# Side-chain replacements in a nanobody against a Pseudomonas macro domain-containing protein

Target, the macro domain-containing protein: MSTLDIFVFGSNEQGIHGKGAALCAVKKWGATKGVGVGIQGRAYAIPTKSTPRRTLPLEQVSAYVADFIEYARSHSNNRFLLSKIGCGLAGFSEQEISPLLRDAPPNVFLIDEHGEPVFLARDWASNL

Starting nanobody (VHH): QVQLQESGGGLVQPGGSLRLSCAASGDFSSVDFVGWYRQAPGHQRELVAVKFPNGNTYYTESVKGRFTISRDNARKMVYLQMNSLKPEDTAVYYCNAVRQSRGGRYPDLYDYWGQGTQVTVSS

Computed backbone of the complex, before any changes:
């Protein structure tokens, strides 16, 4: 049986997918310009910024991450390829973001800055 | 291209052991991570174990402590050692190899699958 991969990327709430992982999501994964949150094509957007230039408070990012985790739990036949959301231009450290994935289900794989799946997302904090 | 062929399945009593083998042909050196899935009748295929390029492993909760995935690059083999087998482990077991496309910052994965090997645990 096939595995349907879903690319999980950091976004802004406006869905301006202009650079980096968000642009890749549009070009390769069917993400929809103007849609800042949730499933879109074979991609899932987790907002880490309210606009392209304004980082969300960590509390709000945590709420969006929790929504993603619930989505991934209810879609156990998909393999989610999670980028290190918020750890680029949004300015969060991996120490701030990785604990939010502690409860991620086993179908969420963390990918590194070279695009390589390296471990399950729930193991991210323990591998720092 | 990579082709995979599983072997080592069979009928075993509860508490027994089996070692599944997965022989690869073709460009196994391009494979980034390997895994085992299983599918029981009437169920969807589920992930059992994964071995990542950095050596990290994952096991589904029901098999932790009983199953061990390993990879032998020199022999182009993937193994699943299954101990303390239970009737609920009965399934077709599939070897999986995943190659990442090179040259990109973002994932572009190619899956290769074997044909499966039947494991039957009967009381």
């Amino acid at each position: 049986m096939s595995t349907l991969d879903i690319f999980v990327f950091g976004s802004n709430e406006q869905g301006i997918h202009g650079k980096g992982a968000a642009l890749c999501a549009v070009k390769k994964w069917g993400a929809t310009k103007g849609v800042g949150v949730g499933i879109q094509g074979r991609a899932y957007a987790i907002p880490t910024k309210s606009t392209p230039r304004r980082t969300l408070p960590l509390e709000q990012v945590s709420a969006y991450v929790a929504d993603f985790i619930e989505y991934a739990r209810s879609h156990s036949n998909n393999r989610f390829l999670l980028s290190k959301i918020g750890c680029g231009l949004a300015g969060f450290s991996e120490q701030e973001i990785s604990p939010l994935l502690r409860d991620a289900p086993p179908n969420v794989f963390l990918i590194d800055e070279h695009g390589e799946p390296v471990f399950l997302a729930r193991d991210w904090a323990s591998n720092l | 291209q990579v082709q995979l062929q599983e072997s080592g399945g069979g009928l075993v009593q509860p508490g027994g052991s089996l070692r599944l083998s997965c022989a690869a042909s073709g460009d196994f050196s391009s494979v980034d991570f390997v895994g085992w899935y299983r599918q029981a009748p009437g169920h969807q295929r589920e992930l059992v174990a994964v071995k990542f390029p950095n050596g990290n492993t994952y096991y589904t909760e029901s098999v932790k402590g009983r199953f061990t995935i390993s990879r032998d690059n020199a022999r182009k083999m993937v193994y699943l050692q299954m101990n303390s087998l239970k009737p609920e482990d009965t399934a077709v077991y599939y070897c999986n190899a995943v190659r990442q496309s090179r040259g990109g910052r973002y994932p572009d994965l190619y899956d290769y699958w074997g044909q499966g090997t039947q494991v039957t645990v009967s009381s």

In the starting model, the binder's CDR1 and CDR2 cover a hydrophobic patch around target Phe109 and Pro117 to Leu120, while CDR3 reaches target Phe7, Leu81 and the helix bearing Ala21 and Cys24. Numbering is sequential along each chain and follows no antibody scheme.

All structures and binding effects are computed rather than measured. Each variant is built from, and compared with, the best design so far, called the working design.

## Glycine in place of Pro107, glutamate in place of Asp111

In CDR3, Pro107 rests on target Phe7, Leu81 and Ile111, and Asp111 forms a salt bridge with target Arg79, near the like-charged Asp5. Introducing glycine and glutamate is predicted to weaken binding. No reliable pose emerges, and the two effects cannot be separated.

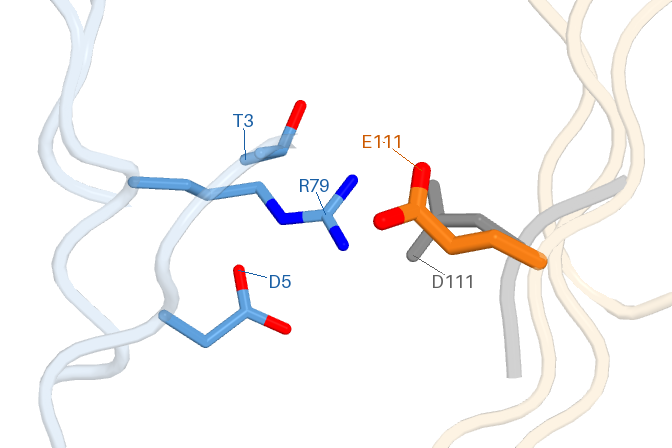
Glutamate (orange) in place of Asp111 (gray), overlaid on the earlier pose, with target Thr3, Asp5 and Arg79 (blue). Here and below, any dashes link polar atoms that lie close in one sampled model; some don't hold up in repeat predictions, and the text doesn't count them.

## Threonine in place of Val50

Val50 in CDR2 grazes target Phe109. With threonine there, computed binding goes down. The pose is uncertain, but a hydroxyl probably suits this hydrophobic spot less than valine's methyl does.

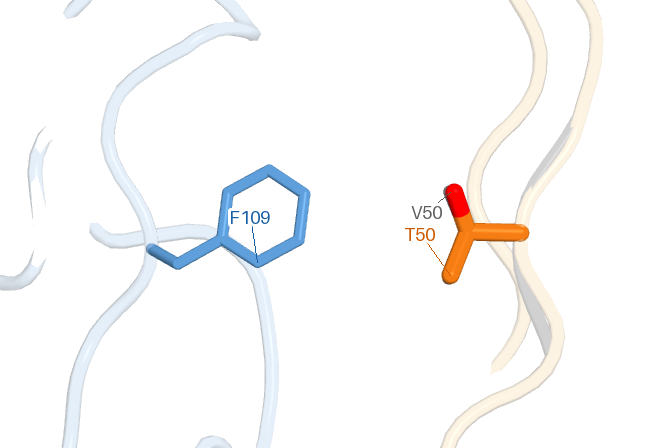
Threonine in place of Val50, overlaid on the earlier pose beside target Phe109.

## Methionine in place of Val50

The same valine, at the edge of target Phe109, becomes methionine. The predicted effect is strongly negative, with no dependable pose. Together with the threonine result, this suggests a need for something both compact and nonpolar.

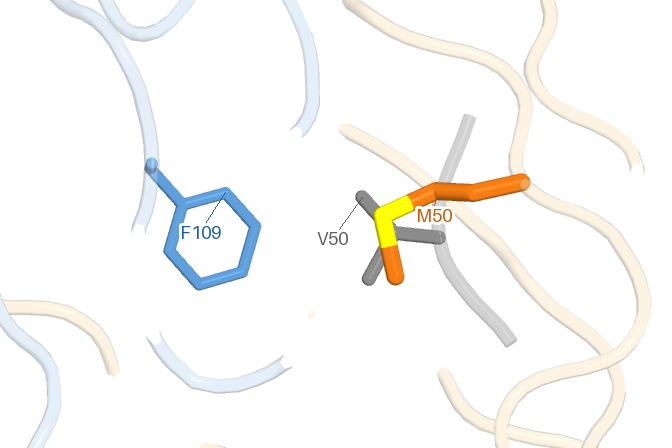
Methionine in place of Val50, beside target Phe109.

## Asparagine in place of Asp32

Asp32 in CDR1 holds its negative charge close to target Glu116. Asparagine is predicted to strengthen binding and enters the working design. It only brushes Glu116, so relief of repulsion is the likely benefit. The gain comes although binder Arg45 leaves target Met1 and binder Asn54 loses a hydrogen bond to the target's Val118 backbone.

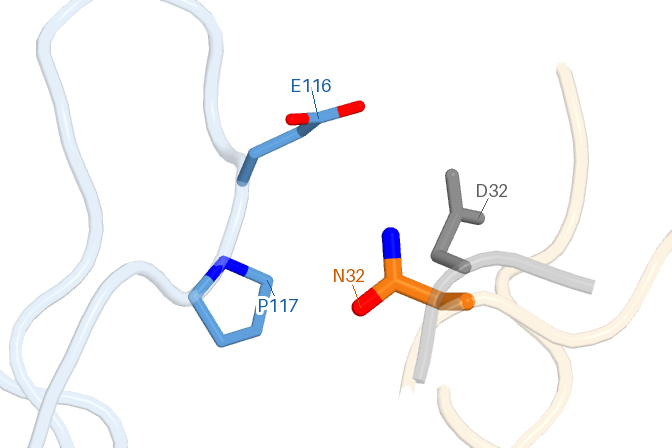
Asparagine in place of Asp32, with target Glu116 and Pro117.

## Asparagine in place of Tyr106

Tyr106 in CDR3 lies against target Phe7, Ala21 and Cys24. Computed binding goes down sharply with asparagine. The binder cannot be placed reliably; a small amide presumably cannot cover this nonpolar surface as the ring does.

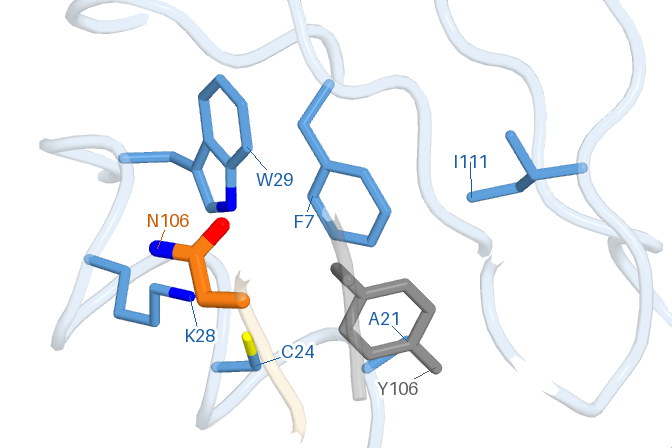
Asparagine in place of Tyr106, overlaid on the earlier pose near target Phe7, Ala21 and Cys24.

## Glutamate in place of Asp111

Binder Asp111, paired with target Arg79, now becomes glutamate on its own. This is predicted to weaken binding greatly and leaves the pose unresolved. Since the charge is preserved, side-chain length appears to matter.

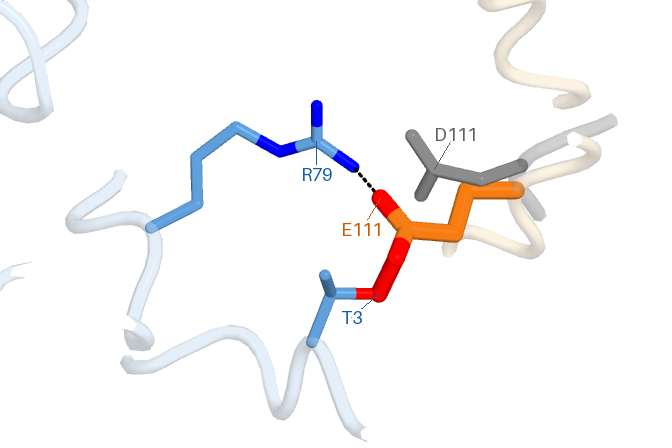
Glutamate in place of Asp111, with target Thr3 and Arg79.

## Leucine in place of Phe52

Phe52 in CDR2 nestles among target Phe109, Pro117, Val118 and Phe119. Leucine has a large negative predicted effect. No trustworthy pose results, but the patch seems to need a broad, flat ring as well as hydrophobicity.

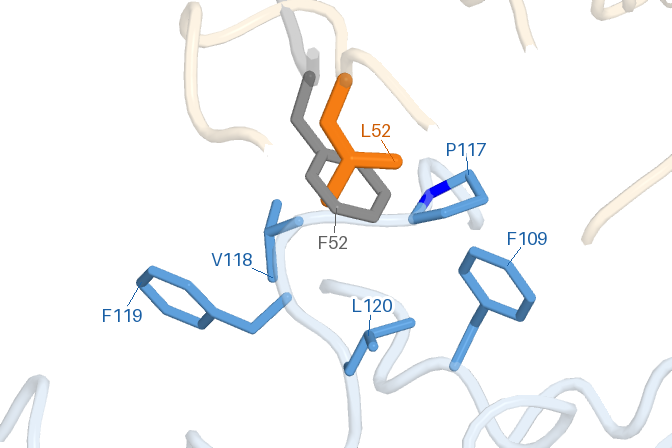
Leucine in place of Phe52, with target Phe109 and Pro117 to Leu120.

## Aspartate in place of Asn32, glycine in place of Asn56

Binder Asn32 lightly contacts target Glu116, and Asn56 in CDR2 skims target Val118, Phe119 and Asn127. With aspartate and glycine, computed binding goes down steeply, and the new contacts are uncertain. Restored repulsion probably contributes, and glycine may loosen CDR2.

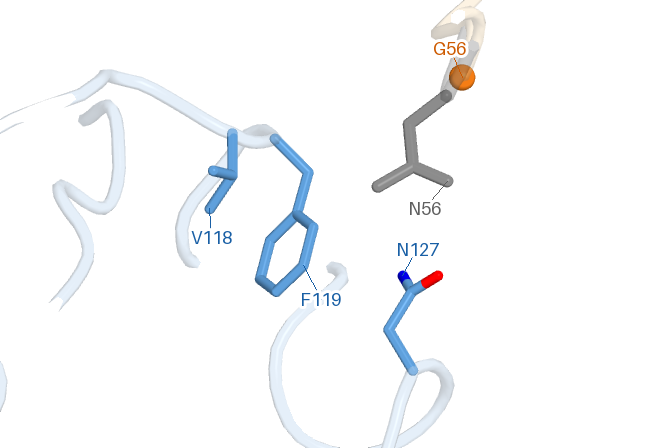
Glycine in place of Asn56, overlaid on the earlier pose near target Val118, Phe119 and Asn127.

## Lysine in place of Tyr58, phenylalanine in place of Leu109

Tyr58 in CDR2 covers target Pro106 and Leu120, while Leu109 in CDR3 meets target Leu81 and Pro117. Lysine and phenylalanine together are predicted to weaken binding severely, without a credible pose. Lost ring packing, crowding by phenylalanine or both could be responsible.

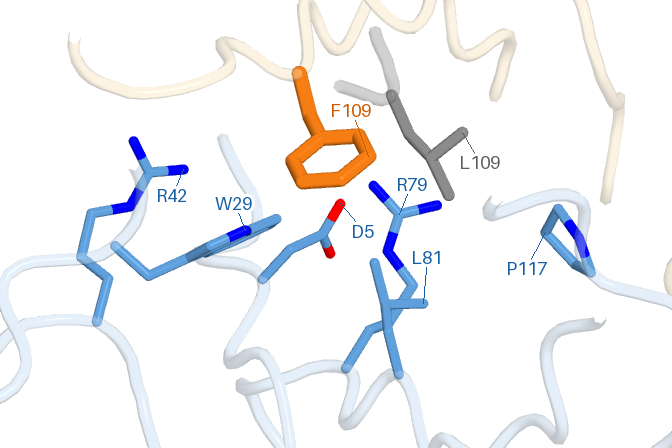
Phenylalanine in place of Leu109, with target Trp29, Arg79, Leu81 and Pro117.

## Isoleucine in place of Val98, tyrosine in place of Pro107

In CDR3, Val98 just reaches target Arg79, and Pro107 sits on target Leu81 and Ile111. The predicted effect of isoleucine and tyrosine is positive, and both are carried forward.

Ile98 contacts target Pro117. Tyr107 spreads over target Phe7, Ala21, Cys24, Ser83, Ile111 and Glu113, makes a backbone hydrogen bond with Glu113, and takes over Phe7 and Cys24 from binder Tyr106. Framework Tyr37 gains a hydrogen bond to target Arg79. Fuller packing is a plausible cause, though neither replacement is tested alone.

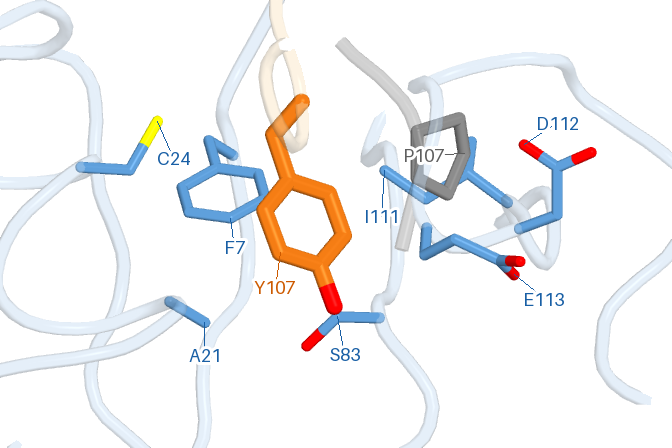
Tyrosine in place of Pro107, with the old binder overlaid on the new pose near target Phe7, Ala21, Cys24 and Glu113.

## Arginine in place of Gln100

Gln100 in CDR3 makes only glancing contact with target His114 and Glu116. Computed binding goes up with arginine, which joins the working design. Arg100 lies along both residues and hydrogen-bonds to His114, and its positive charge likely suits this acidic loop. Binder Ser101 adds a backbone hydrogen bond with His114, while binder Tyr107 releases target Glu113.

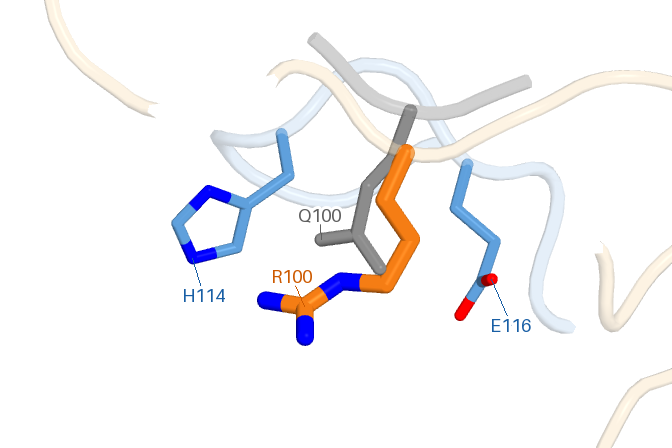
Arginine in place of Gln100, with target His114 and Glu116.

## Phenylalanine in place of Tyr58

This replacement removes the hydroxyl from binder Tyr58, which rests on target Pro106 and Leu120. It is predicted to weaken binding. Phenylalanine keeps both contacts, so they do not explain the loss.

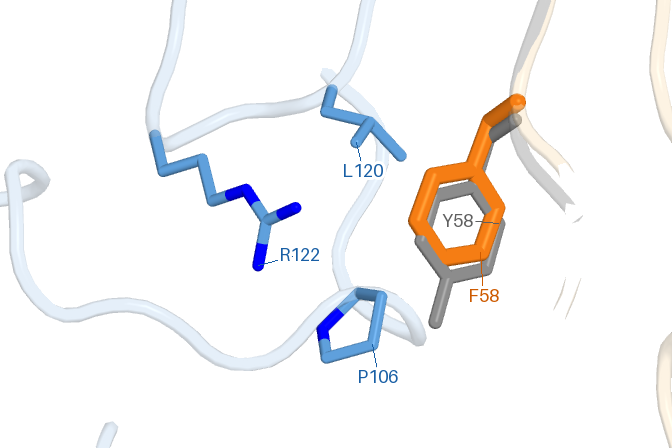
Phenylalanine in place of Tyr58, with target Pro106, Leu120 and Arg122.

## Methionine in place of Val50, tyrosine in place of Phe52

Binder Val50 now presses against target Phe109, and binder Phe52 spans that residue and Pro117 to Leu120. For methionine with tyrosine, the predicted effect is strongly negative.

The pose shifts. Met50 touches target Phe109 and Leu120, while Tyr52 hydrogen-bonds to target Asp123 but leaves Phe109, Pro117 and Val118. Framework hydrogen bonds to target Arg79 and Asn77 disappear. Added bulk may displace the binder; because methionine is already unfavorable alone, tyrosine's share is unclear.

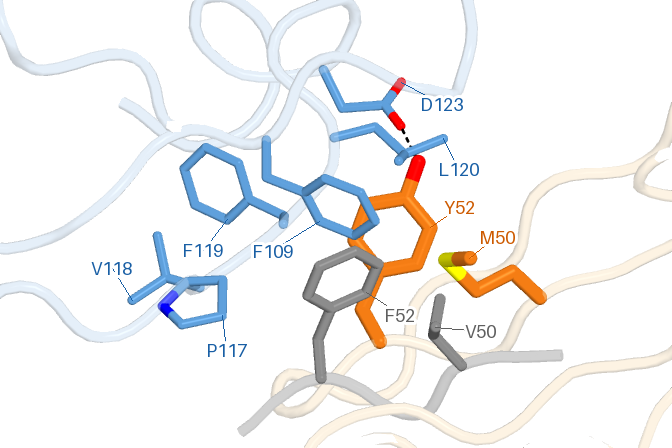
Methionine in place of Val50 and tyrosine in place of Phe52, with target Phe109, Leu120 and Asp123.

## Glutamine in place of Tyr58

Glutamine removes the binder ring that covers target Pro106 and Leu120. Computed binding goes down substantially. Gln58 retains only Leu120, and binder contacts with target Asn77 and Val118 are also lost. The milder penalty for phenylalanine suggests that the ring supplies much of tyrosine's value.

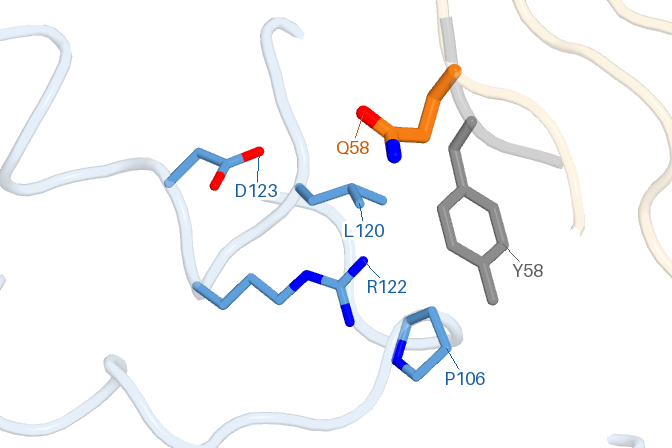
Glutamine in place of Tyr58, with target Pro106, Leu120, Arg122 and Asp123.

## Isoleucine in place of Arg100

Binder Arg100 hydrogen-bonds to target His114 and leans on Glu116. Isoleucine is predicted to weaken binding greatly. The pose is indeterminate, but a branched hydrocarbon lacks the reach, charge and hydrogen bonding that this loop seems to favor.

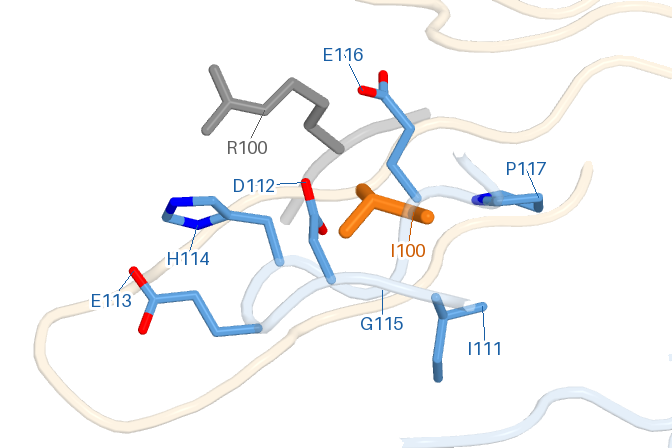
Isoleucine in place of Arg100, overlaid on the earlier pose beside target Ile111 to Pro117.

## Tryptophan in place of Phe33, glutamine in place of Asn96

Phe33 in CDR1 contacts target Phe109 and Pro117, and Asn96 in CDR3 hydrogen-bonds to target Arg79. Enlarging them to tryptophan and glutamine has a large negative predicted effect. No convincing pose is found, and either side chain might overfill its site.

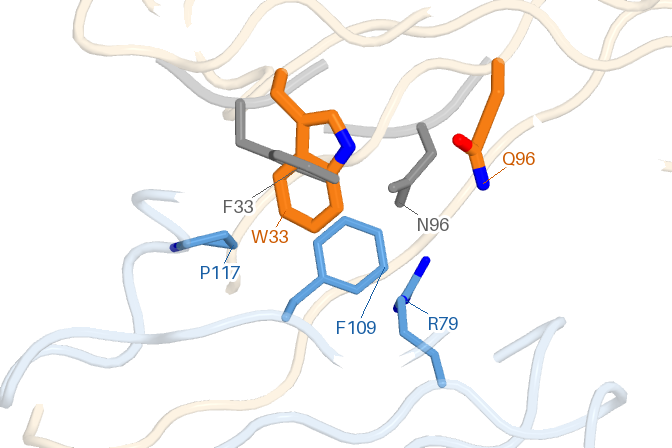
Tryptophan in place of Phe33 and glutamine in place of Asn96, with target Arg79, Phe109 and Pro117.

## Leucine in place of Ser30, glycine in place of Asp108

Ser30 in CDR1 grazes target Glu116, and Asp108 in CDR3 forms a salt bridge with target Lys28. With leucine and glycine, computed binding goes up, and both are kept.

Leu30 remains marginal to Glu116, and Gly108 gives up the salt bridge, only brushing target Cys24, Lys28 and Trp29. Binder Tyr106 gains a backbone hydrogen bond with target Glu113, while binder Tyr107 leaves target Ile111. Glycine may let CDR3 settle differently, but the contacts offer no clear explanation, and neither replacement can be credited alone.

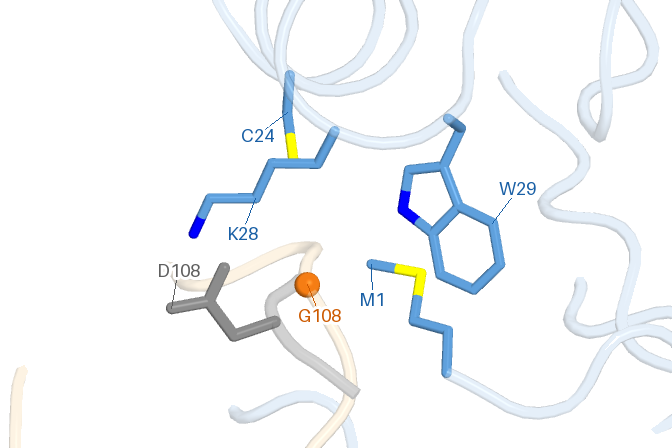
Glycine in place of Asp108, with target Met1, Cys24, Lys28 and Trp29.

## The final design

The best design overall carries Leu30, Asn32, Ile98, Arg100, Tyr107 and Gly108. Its predicted binding is far stronger than that of the starting nanobody, and its interface is modelled with confidence.

Final sequence: QVQLQESGGGLVQPGGSLRLSCAASGDFSLVNFVGWYRQAPGHQRELVAVKFPNGNTYYTESVKGRFTISRDNARKMVYLQMNSLKPEDTAVYYCNAIRRSRGGRYYGLYDYWGQGTQVTVSS

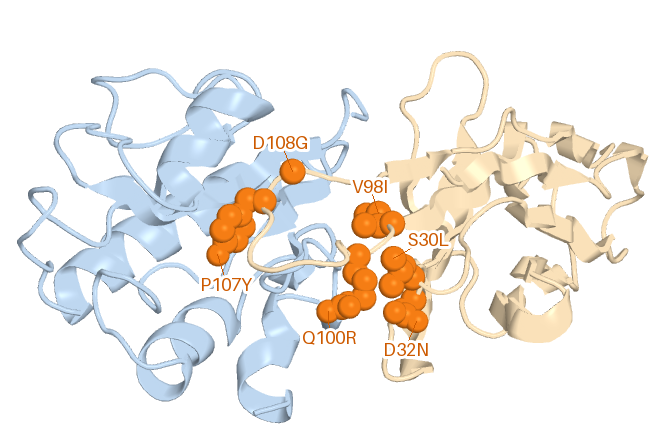
The final complex, with the target pale blue, the binder pale orange and the side chains that differ from the start as orange spheres.

## What the target wants from a binder

On the hydrophobic surface formed by target Pro106, Phe109 and Pro117 to Leu120, the predictions favor the binder's aromatic Phe52 and Tyr58 beside a compact, nonpolar Val50, with Phe33 and Ile98 completing the cover. They also favor a CDR3 ring against target Phe7, Ala21 and Cys24, supplied first by Tyr106 and later by Tyr107.

Near target His114 and Glu116, the preferred binder residues are a neutral amide at position 32 and a long, positive hydrogen-bond donor at 100, with the CDR3 backbone pairing along the target loop. Target Arg79 is met by the short Asp111, supported by hydrogen bonds from binder Tyr37 and Asn96.

The predictions disfavor a negative charge at binder position 32, added polarity or length at 50, a nonpolar residue at 100, a longer acid at 111, and loss of the rings at 52, 58 or 106.